# A nanobody against a Spy/CpxP family chaperone

The target is a Spy/CpxP family protein refolding chaperone from an unclassified Cupriavidus.

Target sequence: MGPDMMGGGMGPGMMGGYGEGHGMGMGAQHWARIPGMNLSDEQRAKINRIADDTRKAHCTTVGAMMDQQARLRDLYGAQKPDEAAIDDTYKTIGKLRSQMYDSTVDAHKRMEAVLTKEQQDVLHRYWR

Starting nanobody, numbered sequentially along the chain: EVQLVESGGGLVQAGGSLRLSCVASGINISSSTMAWYRQPPGNERDWVATIVLSVTTYADSVKGRFTVSRDNAKNTLYLQMNSLEPEDTATYYCWDQSSKIWGQGTLVTVSS

Predicted starting complex, target first:
């Protein structure tokens, strides 16, 4: 799946990476740039609410990943390595990353559902 | 099969408190990414709070008044709502991110 249809270039680090660069096209502004889209004020508000809610939820997941990275720091700093705990921590980080991707895809689907059928056709033609 | 069942809603005076419950089956709530949403009458669902492992976040409108917690032994997610205001009137839903399952909702009415 190509994320460039969903937004601008890739963002910076973990906290900022879920805006423009992760295929969200954060907020209605990015959708409105598609030729022929013609979003209403009501549609813009709905898309922005979805984007804001998604961004807030992603911050929760980022916080959990930062806690897991701190756990790795502690595990690697221990006198005796606990390889099972290290493995579990990496597995948890991987699961958290997958959840963020799924959330982004879900947010995009919910934003598309705000559009009329004609607008959806414009979007899909633009995206190819 | 994942199922989520909310309860604990009802009528409460402004300034009052309620605790909502979301009993889960088919998932292990301790490792699940879950959220509370609410749908005010005639409006769309609004995000309320998210819990991922031990980390919680809240919508600005409820921060400081609402608290999410889990009871792993009962496989239950809670939403403690304090200092309720009439604007908190809504049907409250719990949601599981992995399964994308919503509960059926529980109605909270806050009277002035």
């Amino acid at each position: 799946m190509g994320p460039d249809m969903m937004g601008g270039g890739m963002g910076p680090g973990m906290m900022g990476g879920y805006g423009e660069g992760h295929g969200m096209g954060m907020g209605a502004q990015h959708w409105a740039r598609i030729p022929g889209m013609n979003l209403s004020d009501e549609q813009r508000a709905k898309i922005n609410r979805i984007a804001d809610d998604t961004r807030k939820a992603h911050c929760t997941t980022v916080g959990a990943m930062m806690d897991q990275q701190a756990r790795l720091r502690d595990l690697y700093g221990a006198q005796k390595p606990d390889e099972a705990a290290i493995d579990d921590t990496y597995k948890t980080i991987g699961k958290l990353r997958s959840q963020m991707y799924d959330s982004t895809v879900d947010a995009h689907k919910r934003m598309e559902a705000v559009l009329t059928k004609e607008q959806q056709d414009v979007l899909h033609r633009y995206w190819r | 099969e994942v199922q989520l069942v909310e309860s604990g809603g009802g009528l409460v005076q402004a300034g009052g408190s309620l605790r909502l419950s979301c009993v889960a089956s088919g998932i292990n709530i301790s490792s699940s990414t879950m959220a509370w949403y609410r749908q005010p009458p005639g409006n769309e669902r609004d995000w309320v709070a998210t819990i991922v492992l031990s980390v919680t976040t809240y919508a600005d409108s409820v921060k400081g008044r609402f608290t999410v917690s889990r009871d792993n032994a009962k496989n239950t997610l809670y939403l403690q709502m304090n200092s309720l205001e009439p604007e908190d009137t809504a049907t409250y839903y719990c949601w599981d991110q992995s399964s994308k399952i919503w509960g059926q909702g529980t109605l909270v009415t806050v009277s002035s």

All structures and outcomes here come from a structure prediction model, and real binding may differ.

## The CDR loops and the target's helices

What happens when the starting nanobody, our baseline, takes the mutations L53->R/S98->A?

Result: A predicted loss. Binder L53 in CDR2 packs against target Q68, while S98 in CDR3 has no regular partner. The variant cannot be placed reliably. A charged arginine may suit this spot less than leucine, but the two mutations cannot be separated.

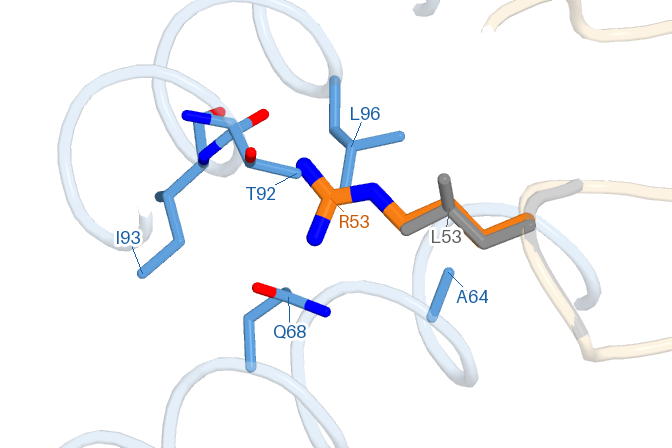
L53->R on the earlier pose near target A64, Q68 and L96, with the old side chain gray, the new one orange and target residues blue. Here and below, any dashes link polar atoms that lie close in one sampled model; the discussion ignores those that don't recur across predictions.

How does S31->N/Q97->V fare?

Result: This pair gives a predicted loss. In the baseline, binder S31 in CDR1 makes a backbone hydrogen bond with target K95, and Q97 in CDR3 bonds to the backbone of target Q99. Valine's side chain cannot hydrogen-bond, though the variant's position is too uncertain to confirm a cause.

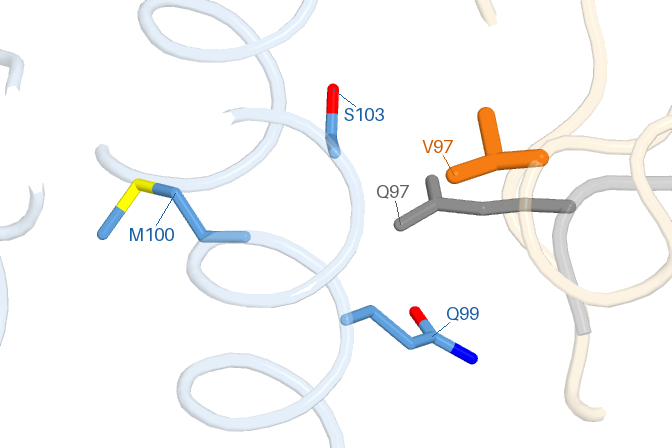
Q97->V beside target Q99, M100 and S103.

What about S54->L/T57->A, both in CDR2?

Result: The prediction is a loss. Binder S54 only grazes target D67, whereas T57 packs against target T60 and hydrogen-bonds to it. The mutations remove a hydroxyl at each site, and with no dependable pose, neither can be singled out.

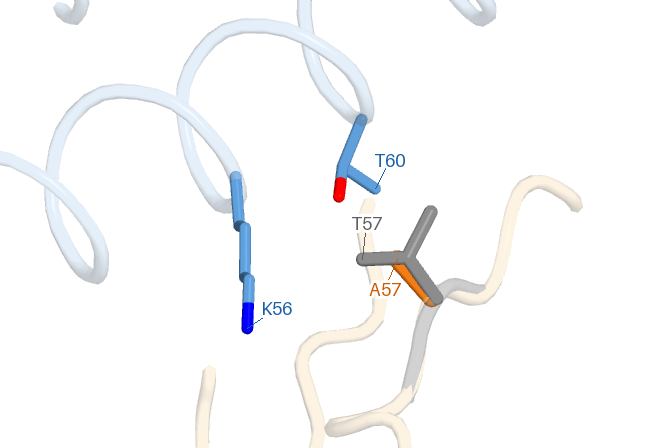
T57->A on the earlier pose, near target K56 and T60.

What does Q97->T/S98->Y do to CDR3?

Result: It brings a predicted loss. Threonine is polar but may be too short to reach the backbone of target Q99, and tyrosine adds bulk where serine had no steady contact. The variant's placement is uncertain, so both explanations are tentative.

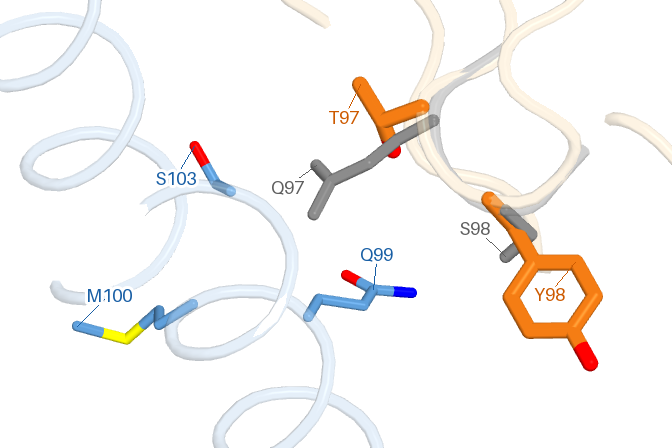
Q97->T/S98->Y on the earlier pose, near target Q99 and S103.

Suppose the trial is T33->S/Q97->G?

Result: A loss is predicted. Binder T33 in CDR1 and Q97 both hydrogen-bond to target Q99. Trimming them together may loosen the hold on that residue, and no clear pose emerges.

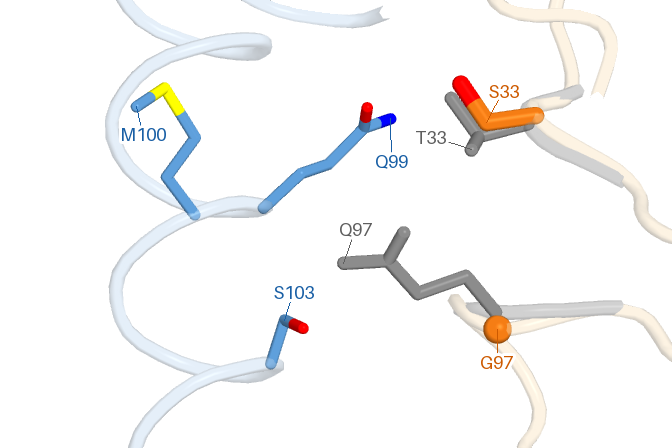
T33->S/Q97->G on the earlier pose, near target Q99 and M100.

Where does S31->A/T50->S leave the design?

Result: Essentially no predicted change, so the baseline stays. Binder residue 31 loses its backbone bond with target K95, and residue 50 in CDR2 no longer packs against target T60. The nanobody adopts a different pose, so the tie says little about those contacts.

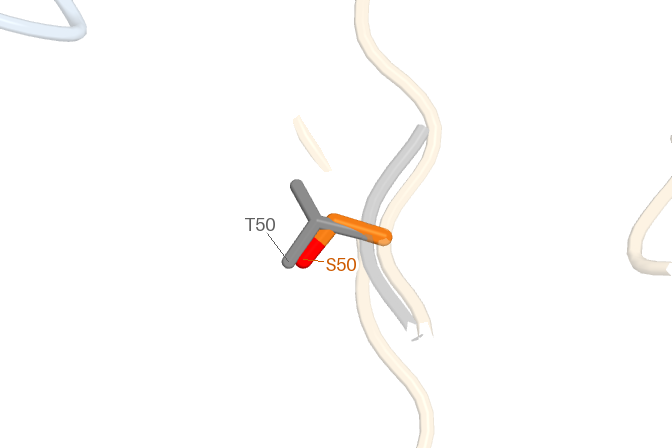
T50->S with the old binder laid onto the new pose and no target residue near enough to draw.

What follows from S54->F/S98->T?

Result: The outcome is a predicted loss, with no reliable pose. Binder S54 merely brushes target D67, and S98 has no consistent partner. Phenylalanine may sit poorly beside an aspartate, but the old contacts explain little.

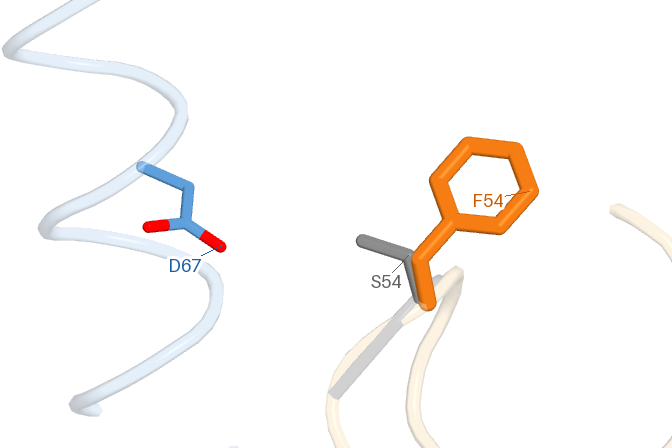
S54->F on the earlier pose, beside target D67.

## CDR2, CDR3 and the target from D53 to Q99

How does the design respond to T50->Q/A59->R in CDR2?

Result: A predicted gain, and this becomes the baseline. Binder Q50 keeps threonine's packing on target T60 and also reaches target A57. Where alanine had no steady contact, R59 forms a salt bridge with target D53, and framework D60 gains one with target K56. Longer side chains and paired charges probably extend the interface, though neither mutation is tested alone.

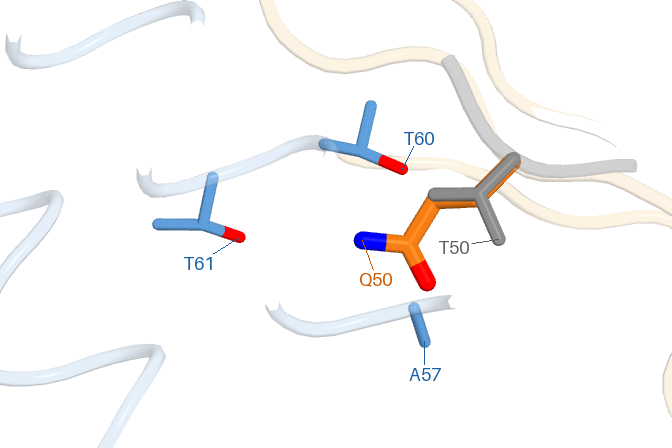
T50->Q beside target A57, T60 and T61.

What does Q97->S do on its own?

Result: It causes a large predicted loss. Binder Q97 packs against target Q99 and bonds to its backbone, while the serine variant cannot be placed with confidence. This baseline appears to depend on the glutamine.

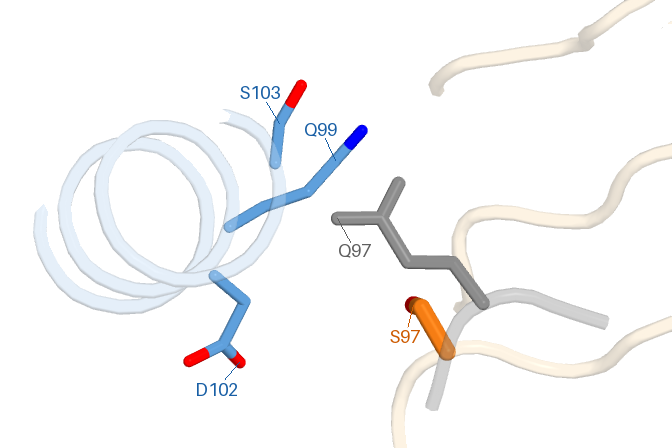
Q97->S near target Q99, D102 and S103.

And V52->E/T56->V in CDR2?

Result: The predicted loss is large, and the pose is unresolved. Binder V52 rests against target T60, T61 and A64, whereas T56 only skims target T60. That uncharged patch offers glutamate no countercharge, making V52->E the likelier, though unproven, cause.

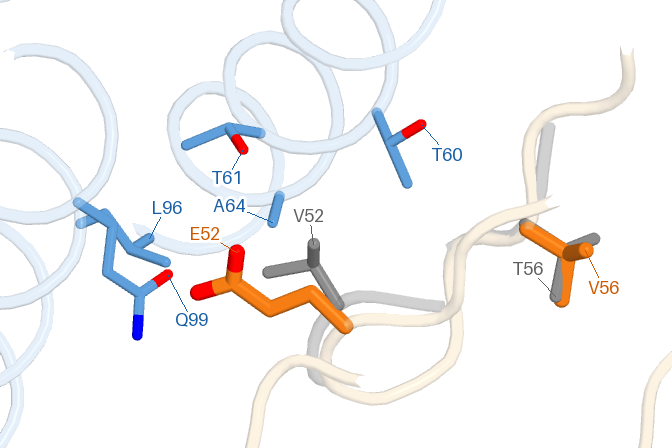
V52->E/T56->V on the earlier pose, near target T60, T61 and A64.

What comes of T57->G alone?

Result: This yields a predicted gain and is carried forward. Binder T57 packed against and hydrogen-bonded to target T60, which glycine hardly touches. The contacts do not explain the gain. Perhaps glycine's flexibility or small size lets CDR2 settle better.

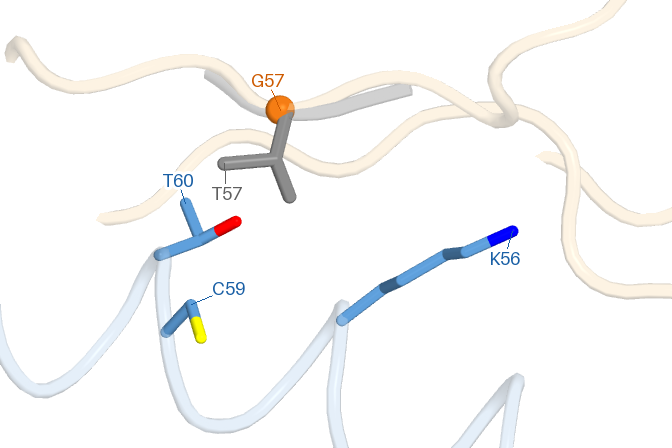
T57->G near target K56, C59 and T60.

Now what about G57->R/R59->N?

Result: A large loss is predicted, with no trustworthy pose. Binder R59 lies near the like charge of target R49 but pairs with target D53, a salt bridge that asparagine cannot make. Arginine at binder position 57 may also crowd target T60, which glycine just grazes.

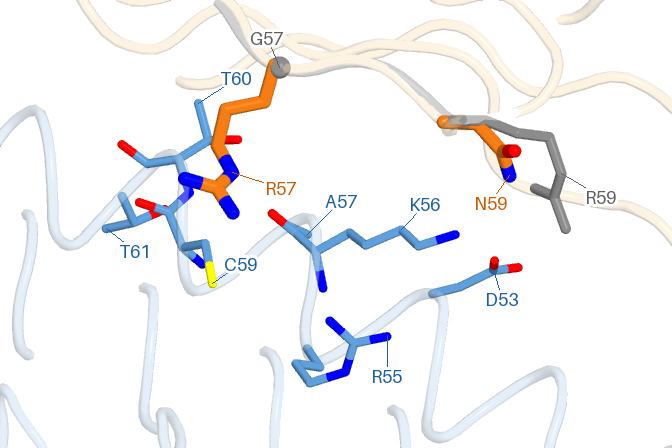
G57->R/R59->N on the earlier pose, near target D53, K56 and T60.

How does Q97->S fare on the baseline that carries G57?

Result: The prediction is about level, and Q97 stays. Serine still packs against target Q99 and hydrogen-bonds to it, replacing glutamine's bond to its backbone. Binder Q50 gains packing on target T60, while binder W47 loses a backbone bond with target D53 and binder K100 loses a salt bridge with target D106. The two Q97->S trials differ only at binder position 57, so a mutation's effect can depend on a residue in another loop.

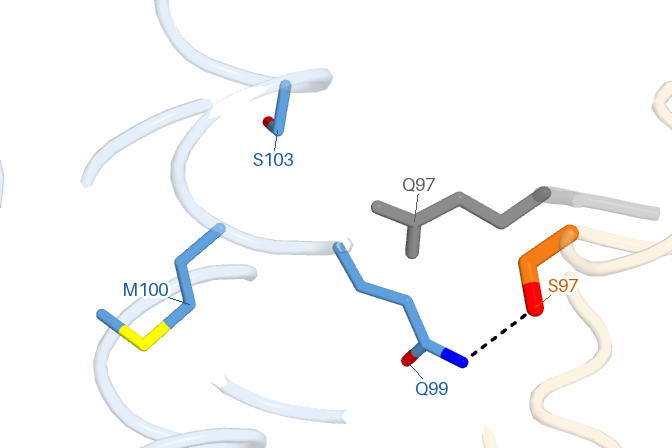
Q97->S beside target Q99, M100 and S103.

## CDR2 along the helix from target R49 to Q68

What is the effect of V55->F/G57->Q?

Result: A large predicted loss follows. Binder V55 packs against target T60 and A64, with G57 just brushing target T60. Enlarging both may hold CDR2 off the helix, but the variant has no convincing pose to check this against.

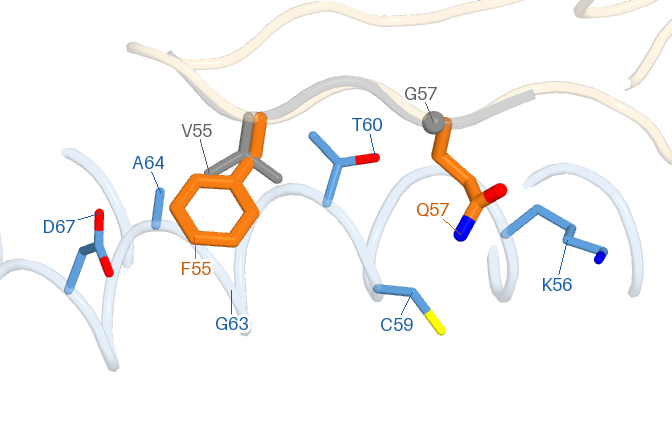
V55->F/G57->Q near target T60, G63 and A64.

How about V52->N/R59->K?

Result: The design takes a large predicted loss. Binder N52 trades valine's packing on target T60, T61 and A64 for hydrogen bonds to target T61 and Q99. Binder K59 keeps the positive charge but loses the salt bridge with target D53 and scarcely reaches target K56.

Elsewhere, binder E44 gains a salt bridge with target R49, while the bonds from binder W47 to target D53 and from binder K100 to target D106 disappear. The new polar contacts apparently fail to repay what is lost.

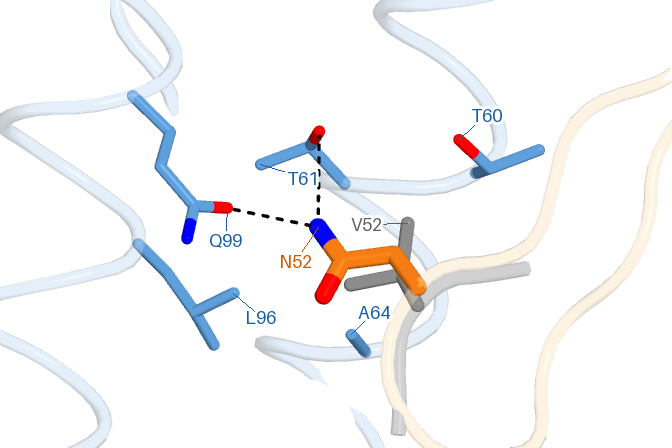
V52->N beside target T60, T61, A64 and Q99.

What happens with Q50->R/S54->P?

Result: The prediction shows a large loss and no settled pose. Binder Q50 packs against target A57 and bonds to its backbone, while S54 lightly touches target D67. Arginine may fit poorly there, or proline may distort CDR2.

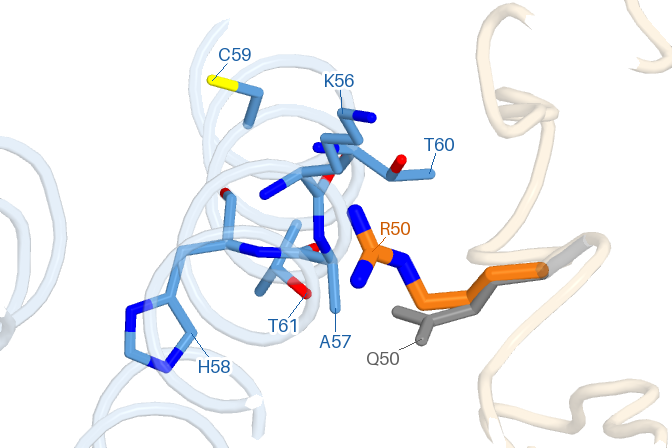
Q50->R on the earlier pose, near target A57, T60 and T61.

What does S31->T/R59->W bring?

Result: A predicted gain, making this the new baseline. Binder W59 gives up the salt bridge with target D53 and packs against target R49, D52 and K56. Its ring probably suits the long hydrocarbon stems of arginine and lysine, and it removes a positive charge near target R49.

In the framework, D46 gains packing on target R49 and W47 gains a backbone bond with it. Binder Q50 loses its bond to the backbone of target A57, and T31 only grazes target K95, where serine made a backbone bond. The contacts point to tryptophan, but this trial does not isolate it.

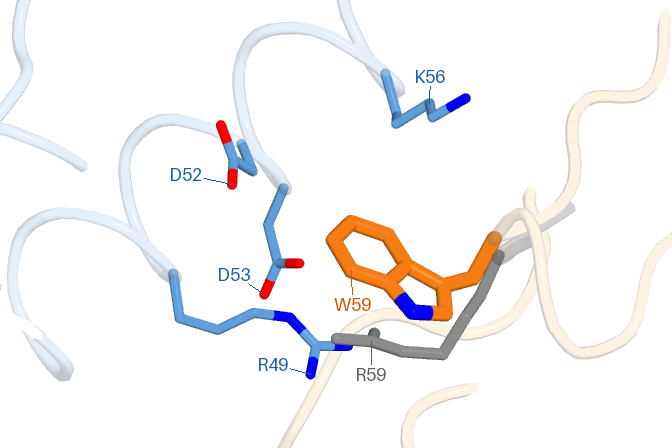
R59->W beside target R49, D52, D53 and K56.

What does L53->G do?

Result: By itself it produces a large predicted loss. Glycine removes the side chain that packs against target Q68, and the pose becomes uncertain. Leucine likely anchors this end of the interface or helps CDR2 hold its shape.

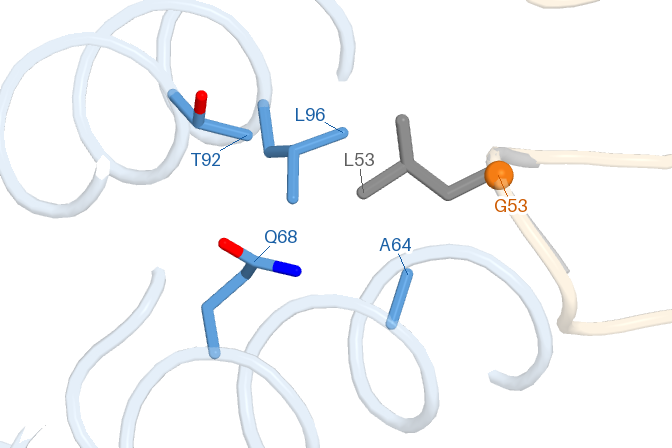
L53->G on the earlier pose, near target A64, Q68 and L96.

## The whole interface

The best design carries S31->T/T50->Q/T57->G/A59->W. It shows a large predicted gain over the start, and its interface is modelled with confidence.

Final sequence: EVQLVESGGGLVQAGGSLRLSCVASGINISTSTMAWYRQPPGNERDWVAQIVLSVTGYWDSVKGRFTVSRDNAKNTLYLQMNSLEPEDTATYYCWDQSSKIWGQGTLVTVSS

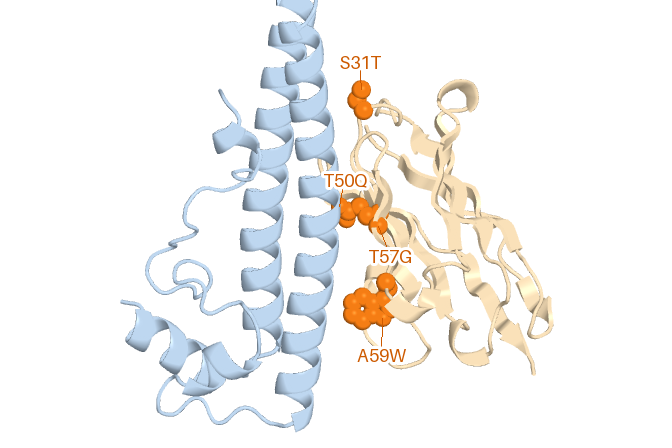
The final complex, with the target pale blue, the binder pale orange and the side chains that differ from the start as orange spheres.

What does this target want from a binder? At the center, the predictions favor compact hydrophobic side chains. Binder V52 and V55 cover target T60 and A64, L53 meets target Q68, and the longer, neutral Q50 reaches target A57. At binder position 57 they favor glycine, despite its minimal contact.

Along the charged stretch, they favor aromatic packing flanked by acids. Binder W59 lies against target R49, D52 and K56, and binder W47 against target D53, K56 and A57. Framework E44, D46 and D60 pair with target K46, R49 and K56, respectively. On the other side, binder T33 and Q97 hydrogen-bond to target Q99, and binder K100 pairs with target D102. Serine is tolerated at binder position 97 in only one of the two backgrounds tried.

The clearest change to avoid is stripping binder L53 to glycine. The predictions also disfavor polar or charged residues at binder position 52, larger ones at 55 and 57, and replacements for S54, though that evidence comes only from paired mutations.